Designing a nanobody against a polymerase nucleotidyl transferase domain-containing protein

How does a binder cover a surface where charged and oily side chains lie side by side? That is the problem posed by a largely helical site on this target, a polymerase nucleotidyl transferase domain-containing protein. Glutamates and arginines share the site with leucines, a valine and a methionine. Covering hydrophobic groups is generally favorable, while stripping water from a charge carries a cost unless a suitable partner takes its place.

Target sequence: MKVDLTSLMAELKEGLQTLYGDRLKGLYLFGSYARHEADEESDVDVLVVLDRVDNYSQEIDRTGQMVSVLSLEHGVTISRVFATEQRWLEDQTMFFLNVREEAVPV

Starting binder, a nanobody of 121 residues: EVQLVESGGGVVQPGGSLRLSCAASGFTLRKARLYWYRQAAGIERELIASIGNGGNIRYVDSVKGRFTISRDNSENTMYLQMNSLRAEDTGLYYCAALIIDPEIYKASLYWGQGTLVTVSS

Backbone model:
């Protein structure tokens, strides 16, 4: 089954914008879908950039049911990573170096 | 308290129609994403249709062209028009609402109690 990525990303952005408002500084697609290498087993990897992330597991909890329902609705697994705007712009770990190379703005 | 109450289920013959309603109370659902799920006996509950607060609508393939989801925000009510019903449509139909509360930074899914649809000759 082929994922309607445009619809999924629009719906995810709408939900995150409602939840976070001005705290949402960016939303990016990365990973195999961003590289056009995805197959039916691939996660849809998203980076959620916020003004601050005081408790990572709390941000997971806040978005959990939204992500779960959208994943079911579209027949995929959505994998989400949270980062502060500072980490997104400046972090030099391999993960962020790779994500910045391939990320597509949503 | 958020409550979702389905109505409109019943017994119909194959090829028949039913209109389900989902009345929301205790909260205005203007920003919610709204869903219809169904559950046949012995099977996991399955998503069949959704409508977002911006009006975007999705259906699973098995109901596309036969079912129509809609929403009346002034009555705080969602509907499912079911046409050309088949035996495999038999099941308990649930409405659900994904409610995003920016005051507590939480998205929560609420469920109705379900309304039974039986399609038999």
């Amino acid at each position: 089954m082929k994922v309607d990525l445009t619809s999924l990303m629009a719906e995810l952005k709408e939900g995150l914008q409602t939840l976070y408002g001005d705290r949402l500084k960016g939303l990016y697609l990365f990973g195999s879908y961003a590289r056009h290498e995805a197959d039916e087993e691939s996660d849809v990897d998203v980076l959620v950039v916020l003004d601050r992330v005081d408790n990572y597991s709390q941000e997971i909890d806040r978005t959990g049911q939204m992500v779960s329902v959208l994943s079911l609705e579209h027949g995929v697994t959505i994998s989400r990573v949270f980062a502060t705007e500072q980490r997104w712009l400046e972090d030099q770990t391999m993960f962020f170096l790779n994500v910045r190379e391939e990320a597509v703005p949503v | 308290e958020v409550q979702l109450v389905e109505s409109g289920g019943g017994v119909v013959q194959p090829g028949g129609s039913l209109r389900l309603s989902c009345a929301a109370s205790g909260f205005t659902l203007r920003k919610a994403r709204l869903y219809w799920y169904r559950q046949a006996a012995g099977i996991e509950r399955e998503l069949i249709a959704s409508i977002g607060n911006g009006g975007n609508i999705r259906y699973v393939d098995s109901v596309k062209g036969r079912f129509t989801i809609s929403r009346d925000n002034s009555e705080n009510t969602m509907y499912l028009q079911m046409n050309s019903l088949r035996a495999e449509d038999t099941g308990l139909y649930y409405c659900a609402a994904l409610i995003i509360d920016p005051e507590i930074y939480k998205a929560s899914l609420y469920w109705g109690q379900g309304t039974l649809v039986t399609v038999s000759s």

Every structure and binding effect described here is a computational prediction, not a measurement. Residues are numbered sequentially along each chain, not by an antibody scheme, and CDR1, CDR2 and CDR3 are the nanobody's variable loops. Each candidate makes one replacement in the current lead, the best binder so far, and is compared with it.

1. Suppose Ser108Phe were introduced into the binder. What would happen to its binding? Probably little change at all, according to the prediction. The serine in CDR3 only grazes the target's Gln65, and the phenylalanine finds no lasting partner. A large hydrophobic ring presumably earns nothing without a surface to cover. The starting design remains the current lead.

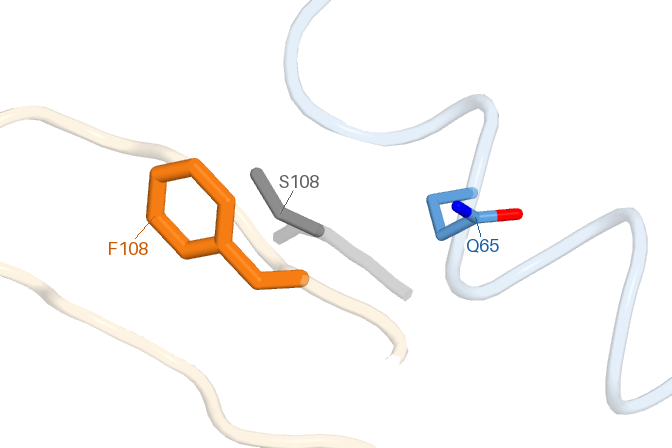
Ser108Phe near the target's Gln65, with the old side chain in gray, the new one in orange and the target residue in blue. Each close-up shows one of several predicted models, with close polar atoms joined by dashes; only those that persist from model to model count as bonds in the text.

2. Would Asn53Asp help or hurt the interaction with the target? Neither, really, in the model. The CDR2 asparagine lightly brushes the target's Glu14. Aspartate rests against that glutamate, bringing two negative charges close, while the binder's Arg58 gains a salt bridge to the target's Glu11. These effects may offset each other, and the replacement is not kept.

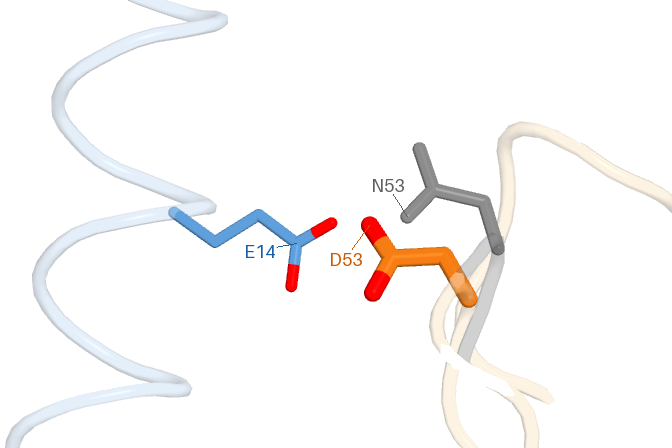
Asn53Asp beside the target's Glu14.

3. Does Arg58Ser make this binder stickier to the target? No, it is predicted to be less sticky. Arg58 in CDR2 lies against the target's Glu73 and His74 and forms a salt bridge with the glutamate. The serine variant cannot be placed reliably, so its contacts are unknown, but losing both reach and positive charge is a plausible cause.

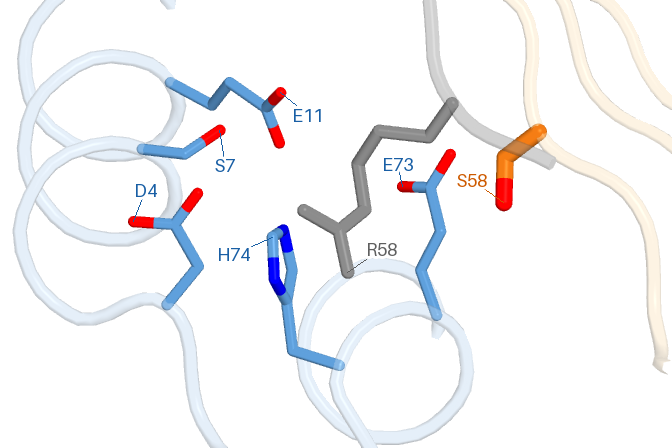
Arg58Ser with the target's Glu11, Glu73 and His74.

4. Would Ser108Asn leave the nanobody binding any differently from the current lead? No, essentially no differently, as computed. Asparagine skims the target's Gln65 just as serine does. Together with the phenylalanine result, this suggests that the side chain here has little part in the interface.

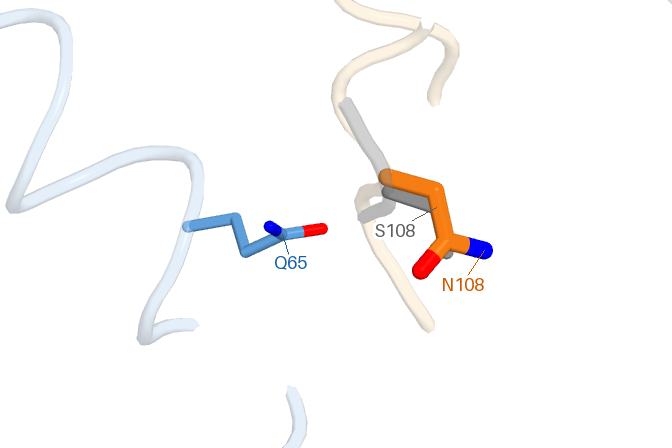
Ser108Asn next to the target's Gln65.

5. Is the Arg58Thr variant worse at binding the target than the current lead? Yes, it is predicted to be worse. No dependable bound arrangement emerges. Threonine is slightly bulkier than serine but still short and neutral, so it probably cannot replace the arginine's salt bridge to the target's Glu73 either.

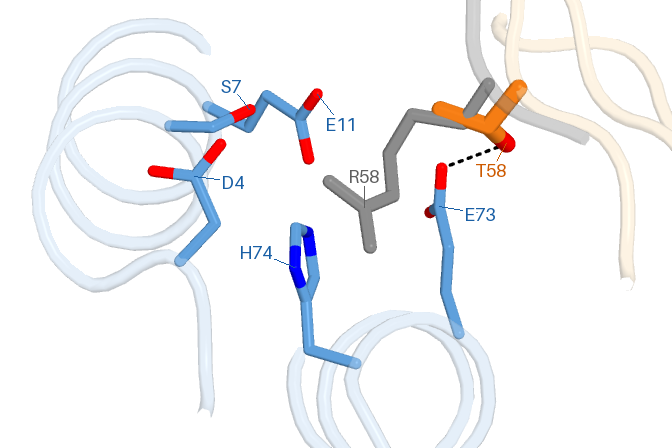
Arg58Thr with the target's Glu11, Glu73 and His74.

6. Suppose the binder carried Leu109Asp. What would happen to its binding? It is expected to weaken greatly. This CDR3 leucine covers the target's Val69, and its backbone hydrogen-bonds to the target's Gln65. How the variant sits is uncertain, but a carboxylate beside valine would likely give up water without gaining a polar partner.

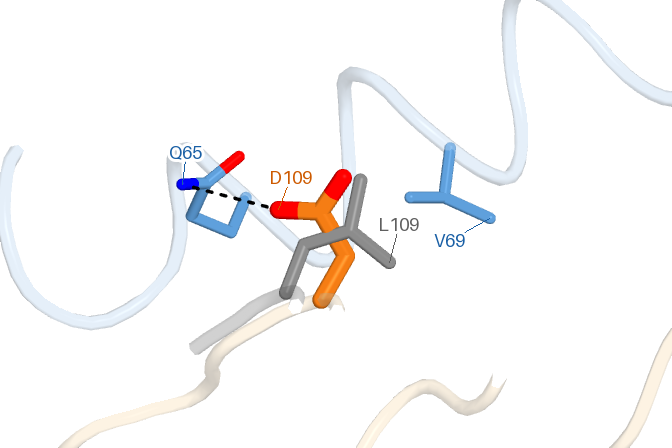
Leu109Asp beside the target's Gln65 and Val69.

7. Would Ser50Asn help or hurt the interaction? Neither, by the prediction. Both side chains hydrogen-bond from CDR2 to the target's Glu73. Asparagine also presses against that glutamate, while the binder's Ile100 loses contact with the target's Met66. Preserving the hydrogen bond may be what makes the exchange tolerable, and serine stays.

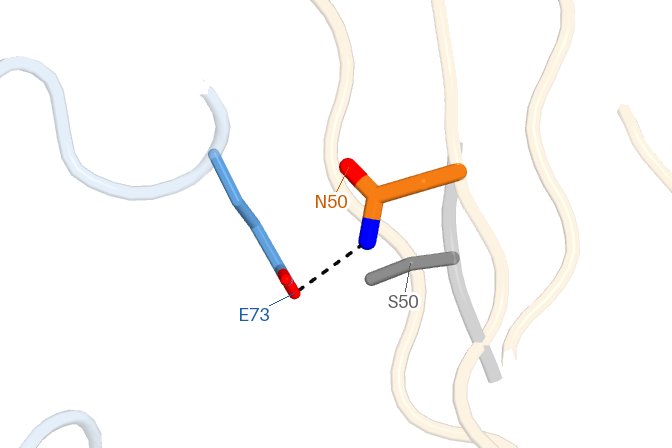
Ser50Asn next to the target's Glu73.

8. Does Leu98Trp make the binder stickier? No, far less sticky in the model. Leu98 in CDR3 nestles against the target's Gln65 and Met66. The tryptophan variant has no trustworthy placement, so the reason is an inference: its double ring may be too large for the space that leucine fills.

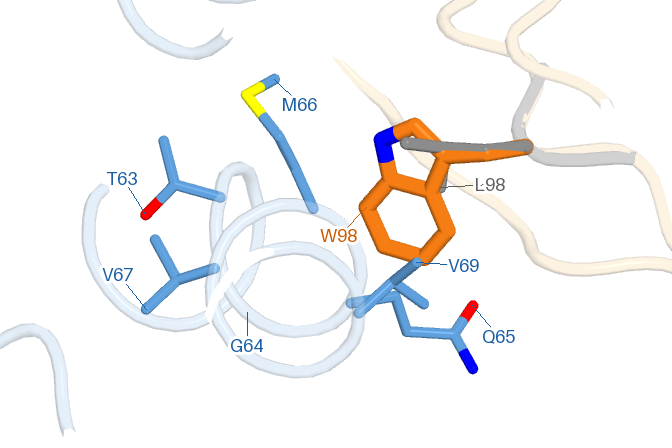
Leu98Trp, laid onto the current lead's pose, with the target's Gln65, Met66 and Val69.

9. Would Leu98Val leave the nanobody binding any differently? Yes, much more weakly, the prediction says. Again the modelled complex is too uncertain to read. Valine is hydrophobic but one carbon shorter and branched next to the backbone, so it may fall short of the target's Gln65 and Met66. Excess bulk is apparently only one way to misfit here.

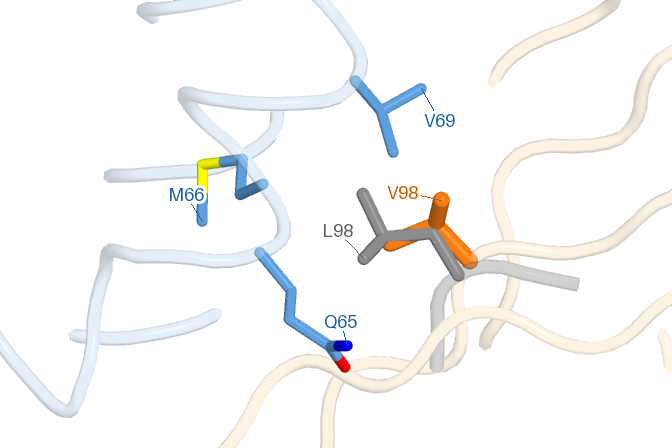
Leu98Val among the target's Gln65, Met66 and Val69.

10. Is Leu98Tyr worse at binding than the current lead? Yes, it is computed to be far worse, and it settles into no convincing position. Tyrosine offers the target's Met66 a flat ring with a polar tip in place of a compact aliphatic group. With larger and smaller residues both faring badly, this spot seems to require something close to leucine's shape.

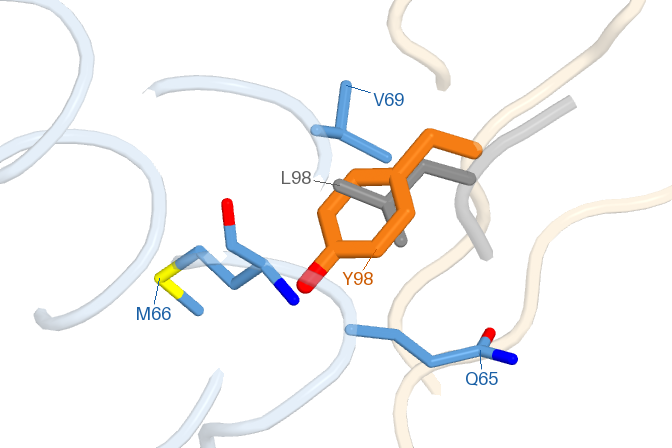
Leu98Tyr with the target's Gln65, Met66 and Val69.

11. Suppose Arg33Ile were introduced. What would happen to binding? It would probably weaken, according to the model. Arg33 in CDR1 forms salt bridges with the target's Glu11 and Glu73. The variant's geometry is unresolved, but isoleucine both removes a charge and brings a branched, oily group toward acidic residues. This candidate alone cannot tell us which matters more.

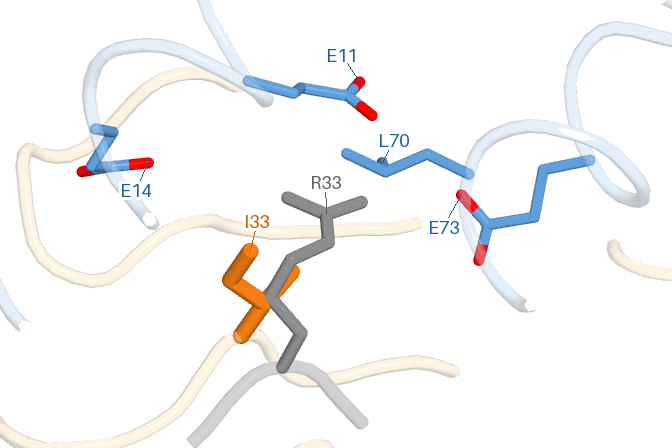
Arg33Ile with the target's Glu11, Glu14, Leu70 and Glu73.

12. Would Lys106Gln help or hurt the interaction? It is predicted to help. The CDR3 lysine makes only glancing contact with the target's Leu19 and Arg62, and glutamine does likewise while also brushing Asp61. Elsewhere, the binder's Arg58 gains a salt bridge to the target's Glu11, though that bridge also appears with Asn53Asp without a net benefit. Removing a positive charge near the target's Arg62 may relieve some repulsion. This candidate becomes the current lead.

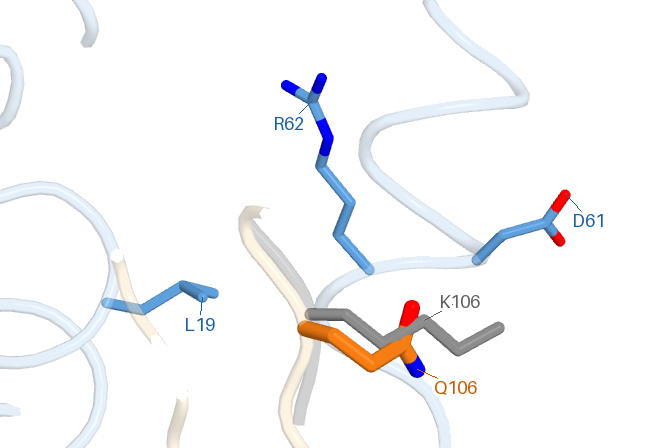
Lys106Gln near the target's Leu19, Asp61 and Arg62.

13. Does Ala107Ser make the binder stickier? No, it is modelled as less sticky. The CDR3 alanine touches the target's Met66 and shares a backbone-to-backbone hydrogen bond with the target's Arg62. Serine keeps both and adds a hydrogen bond to that arginine's backbone, but the binder's Asn56 loses its bond to the target's Glu11. That loss, or the cost of placing a hydroxyl against methionine, may outweigh the new bond.

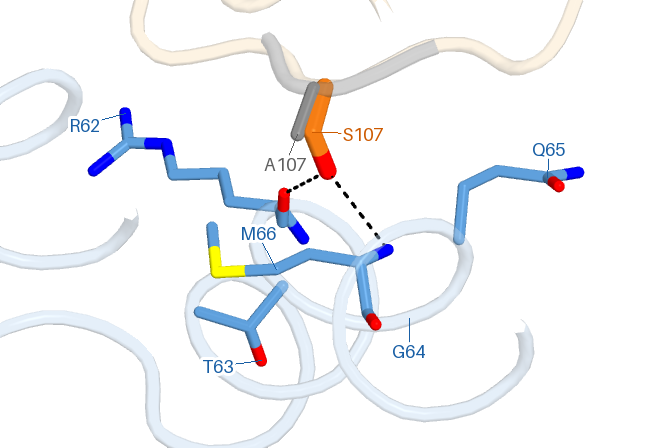
Ala107Ser alongside the target's Arg62 through Met66.

14. Would Pro102Ser leave the nanobody binding any differently? No, essentially no differently, by the computation. Either residue at this CDR3 position sits at the fringe of the target's Thr18 and Leu19. The binder's Gln106 picks up a hydrogen bond to the backbone of the target's Asp61, with no evident net gain, so proline stays.

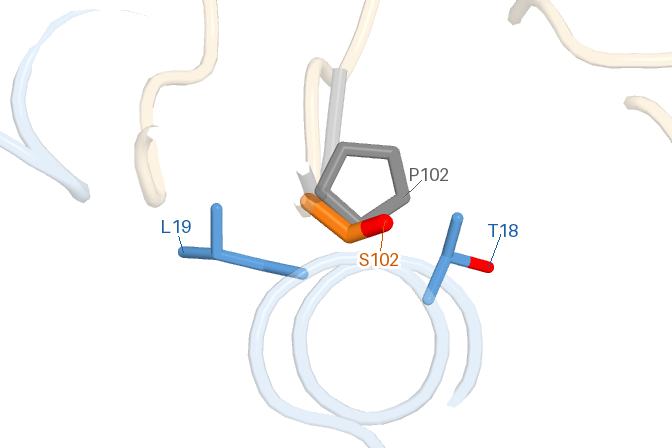
Pro102Ser near the target's Thr18 and Leu19.

15. Is Arg58Gly worse at binding than the current lead? Yes, its predicted binding is worse. The arginine now bridges to the target's Glu11 and Glu73 and leans on His74, whereas glycine holds no steady contact. As with serine and threonine, the likely cost is losing a long, positive side chain at an acidic patch.

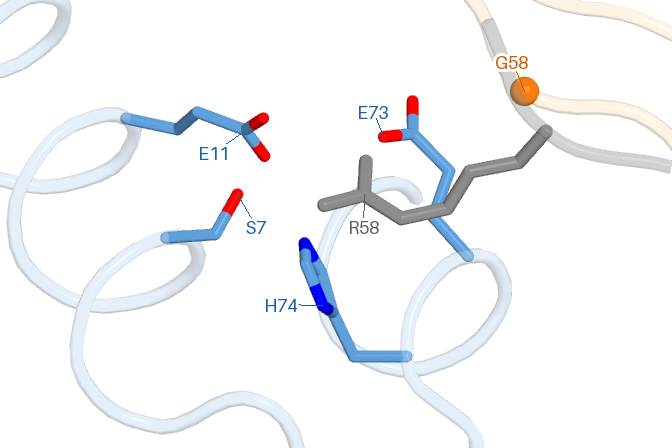
Arg58Gly with the target's Ser7, Glu11, Glu73 and His74.

16. Suppose Tyr105Gln were introduced. What would happen to binding? It would likely improve, the model indicates. The CDR3 tyrosine lies against the target's Leu19, Tyr20, Arg23 and Arg62. Glutamine gives up much of that packing but stays against Arg62, hydrogen-bonds to both arginines, and also bonds to Arg62 through its backbone. The binder's Gln106 gains a bond to the backbone of the target's Asp61 as well. Arginines are good hydrogen-bond donors, so an amide that accepts from them may suit this corner better than a ring. The replacement joins Lys106Gln in the current lead.

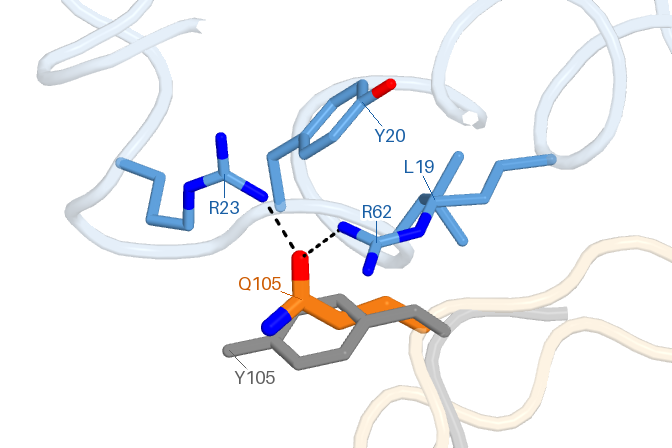
Tyr105Gln among the target's Leu19, Tyr20, Arg23 and Arg62.

17. Would Arg33Val help or hurt the interaction? It is expected to hurt badly. In the current lead, the arginine pairs with the target's Glu11 and Glu73 and touches Leu70, while valine has no stable partner. The binder's Tyr35 also loses its hydrogen bond and packing with the target's Glu73, and the binder's Leu47 parts from the target's Leu72. New contacts form from the binder's Asn53, Gly54 and Ile100 to the target's Thr18, Glu14 and Met66, respectively, which suggests a shift into a poorer fit.

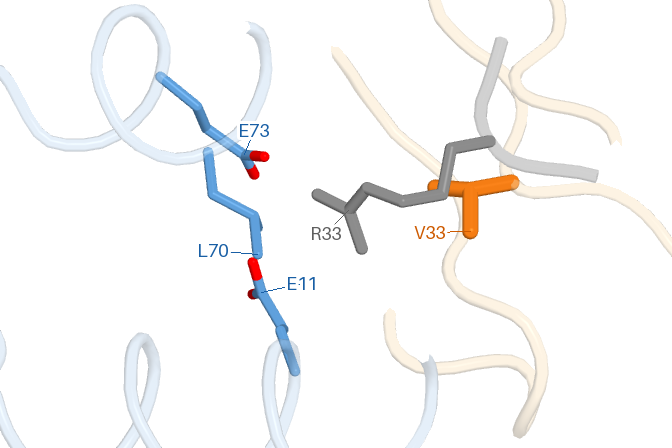
Arg33Val beside the target's Glu11, Leu70 and Glu73.

18. Does Arg33Gly make the binder stickier? No, it is predicted to be about equally sticky. Glycine also gives up the salt bridges to the target's Glu11 and Glu73, and the binder's Tyr35 loses its hydrogen bond to the latter. The contacts do not explain why this costs so little. Lost charge alone therefore seems insufficient to account for isoleucine and valine, whose branched, hydrophobic side chains may themselves be unwelcome. The current lead keeps arginine.

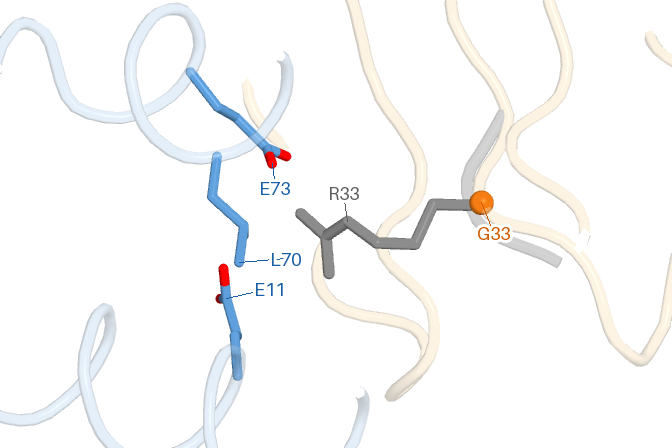
Arg33Gly with the target's Glu11, Leu70 and Glu73.

19. Would Asn53Thr leave the nanobody binding any differently from the current lead? Yes, more strongly, as predicted. Asparagine in the current lead simply rests against the target's Glu14, whereas threonine hydrogen-bonds to it. A hydroxyl can donate to a carboxylate, which the charged aspartate tried earlier cannot, and it is presumably better placed than the asparagine amide. The replacement is kept.

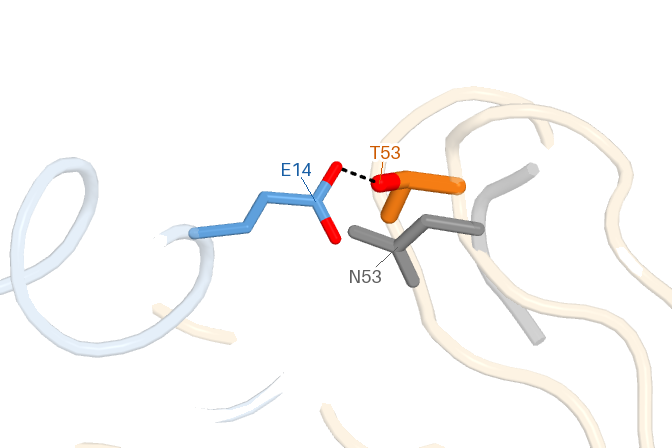
Asn53Thr next to the target's Glu14.

The best design overall carries Asn53Thr + Tyr105Gln + Lys106Gln. It is predicted to bind far better than the starting nanobody, and its interface is modelled with confidence.

Final sequence: EVQLVESGGGVVQPGGSLRLSCAASGFTLRKARLYWYRQAAGIERELIASIGTGGNIRYVDSVKGRFTISRDNSENTMYLQMNSLRAEDTGLYYCAALIIDPEIQQASLYWGQGTLVTVSS

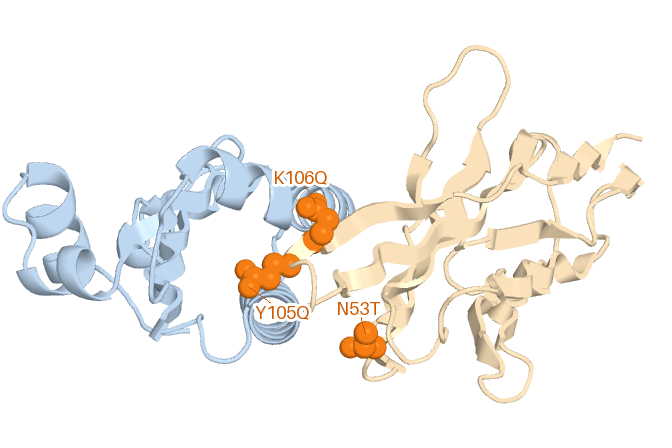
The whole final complex, with the target in pale blue, the binder in pale orange and the side chains of Asn53Thr + Tyr105Gln + Lys106Gln as orange spheres.

What, then, does this target want from a binder? At its acidic patch, the predictions favor a long, positive side chain at binder position 58, where arginine reaches the target's Glu11 and Glu73 and short, neutral residues do worse. Hydrogen-bond donors complete the patch: the binder's Thr53 meets the target's Glu14, its Asn56 meets Glu11, and its Tyr35 and Ser50 meet Glu73. Binder position 33 accepts arginine or glycine, but valine and isoleucine are best avoided.

Over the target's Met66 and Val69, the predictions favor a closely fitting leucine at binder position 98, and disfavor aromatic rings and the shorter valine. They also prefer leucine to aspartate at binder position 109 and alanine to serine at 107, where the backbone bonds to the target's Gln65 and Arg62, respectively. The binder's Tyr37, Leu47 and Ile100 supply further packing, though no candidate tests them.

Near the target's Arg23 and Arg62, the predictions favor neutral, polar glutamines at binder positions 105 and 106 over tyrosine and lysine. Binder positions 102 and 108 lie at the edge of the interface, where the replacements tried make little predicted difference.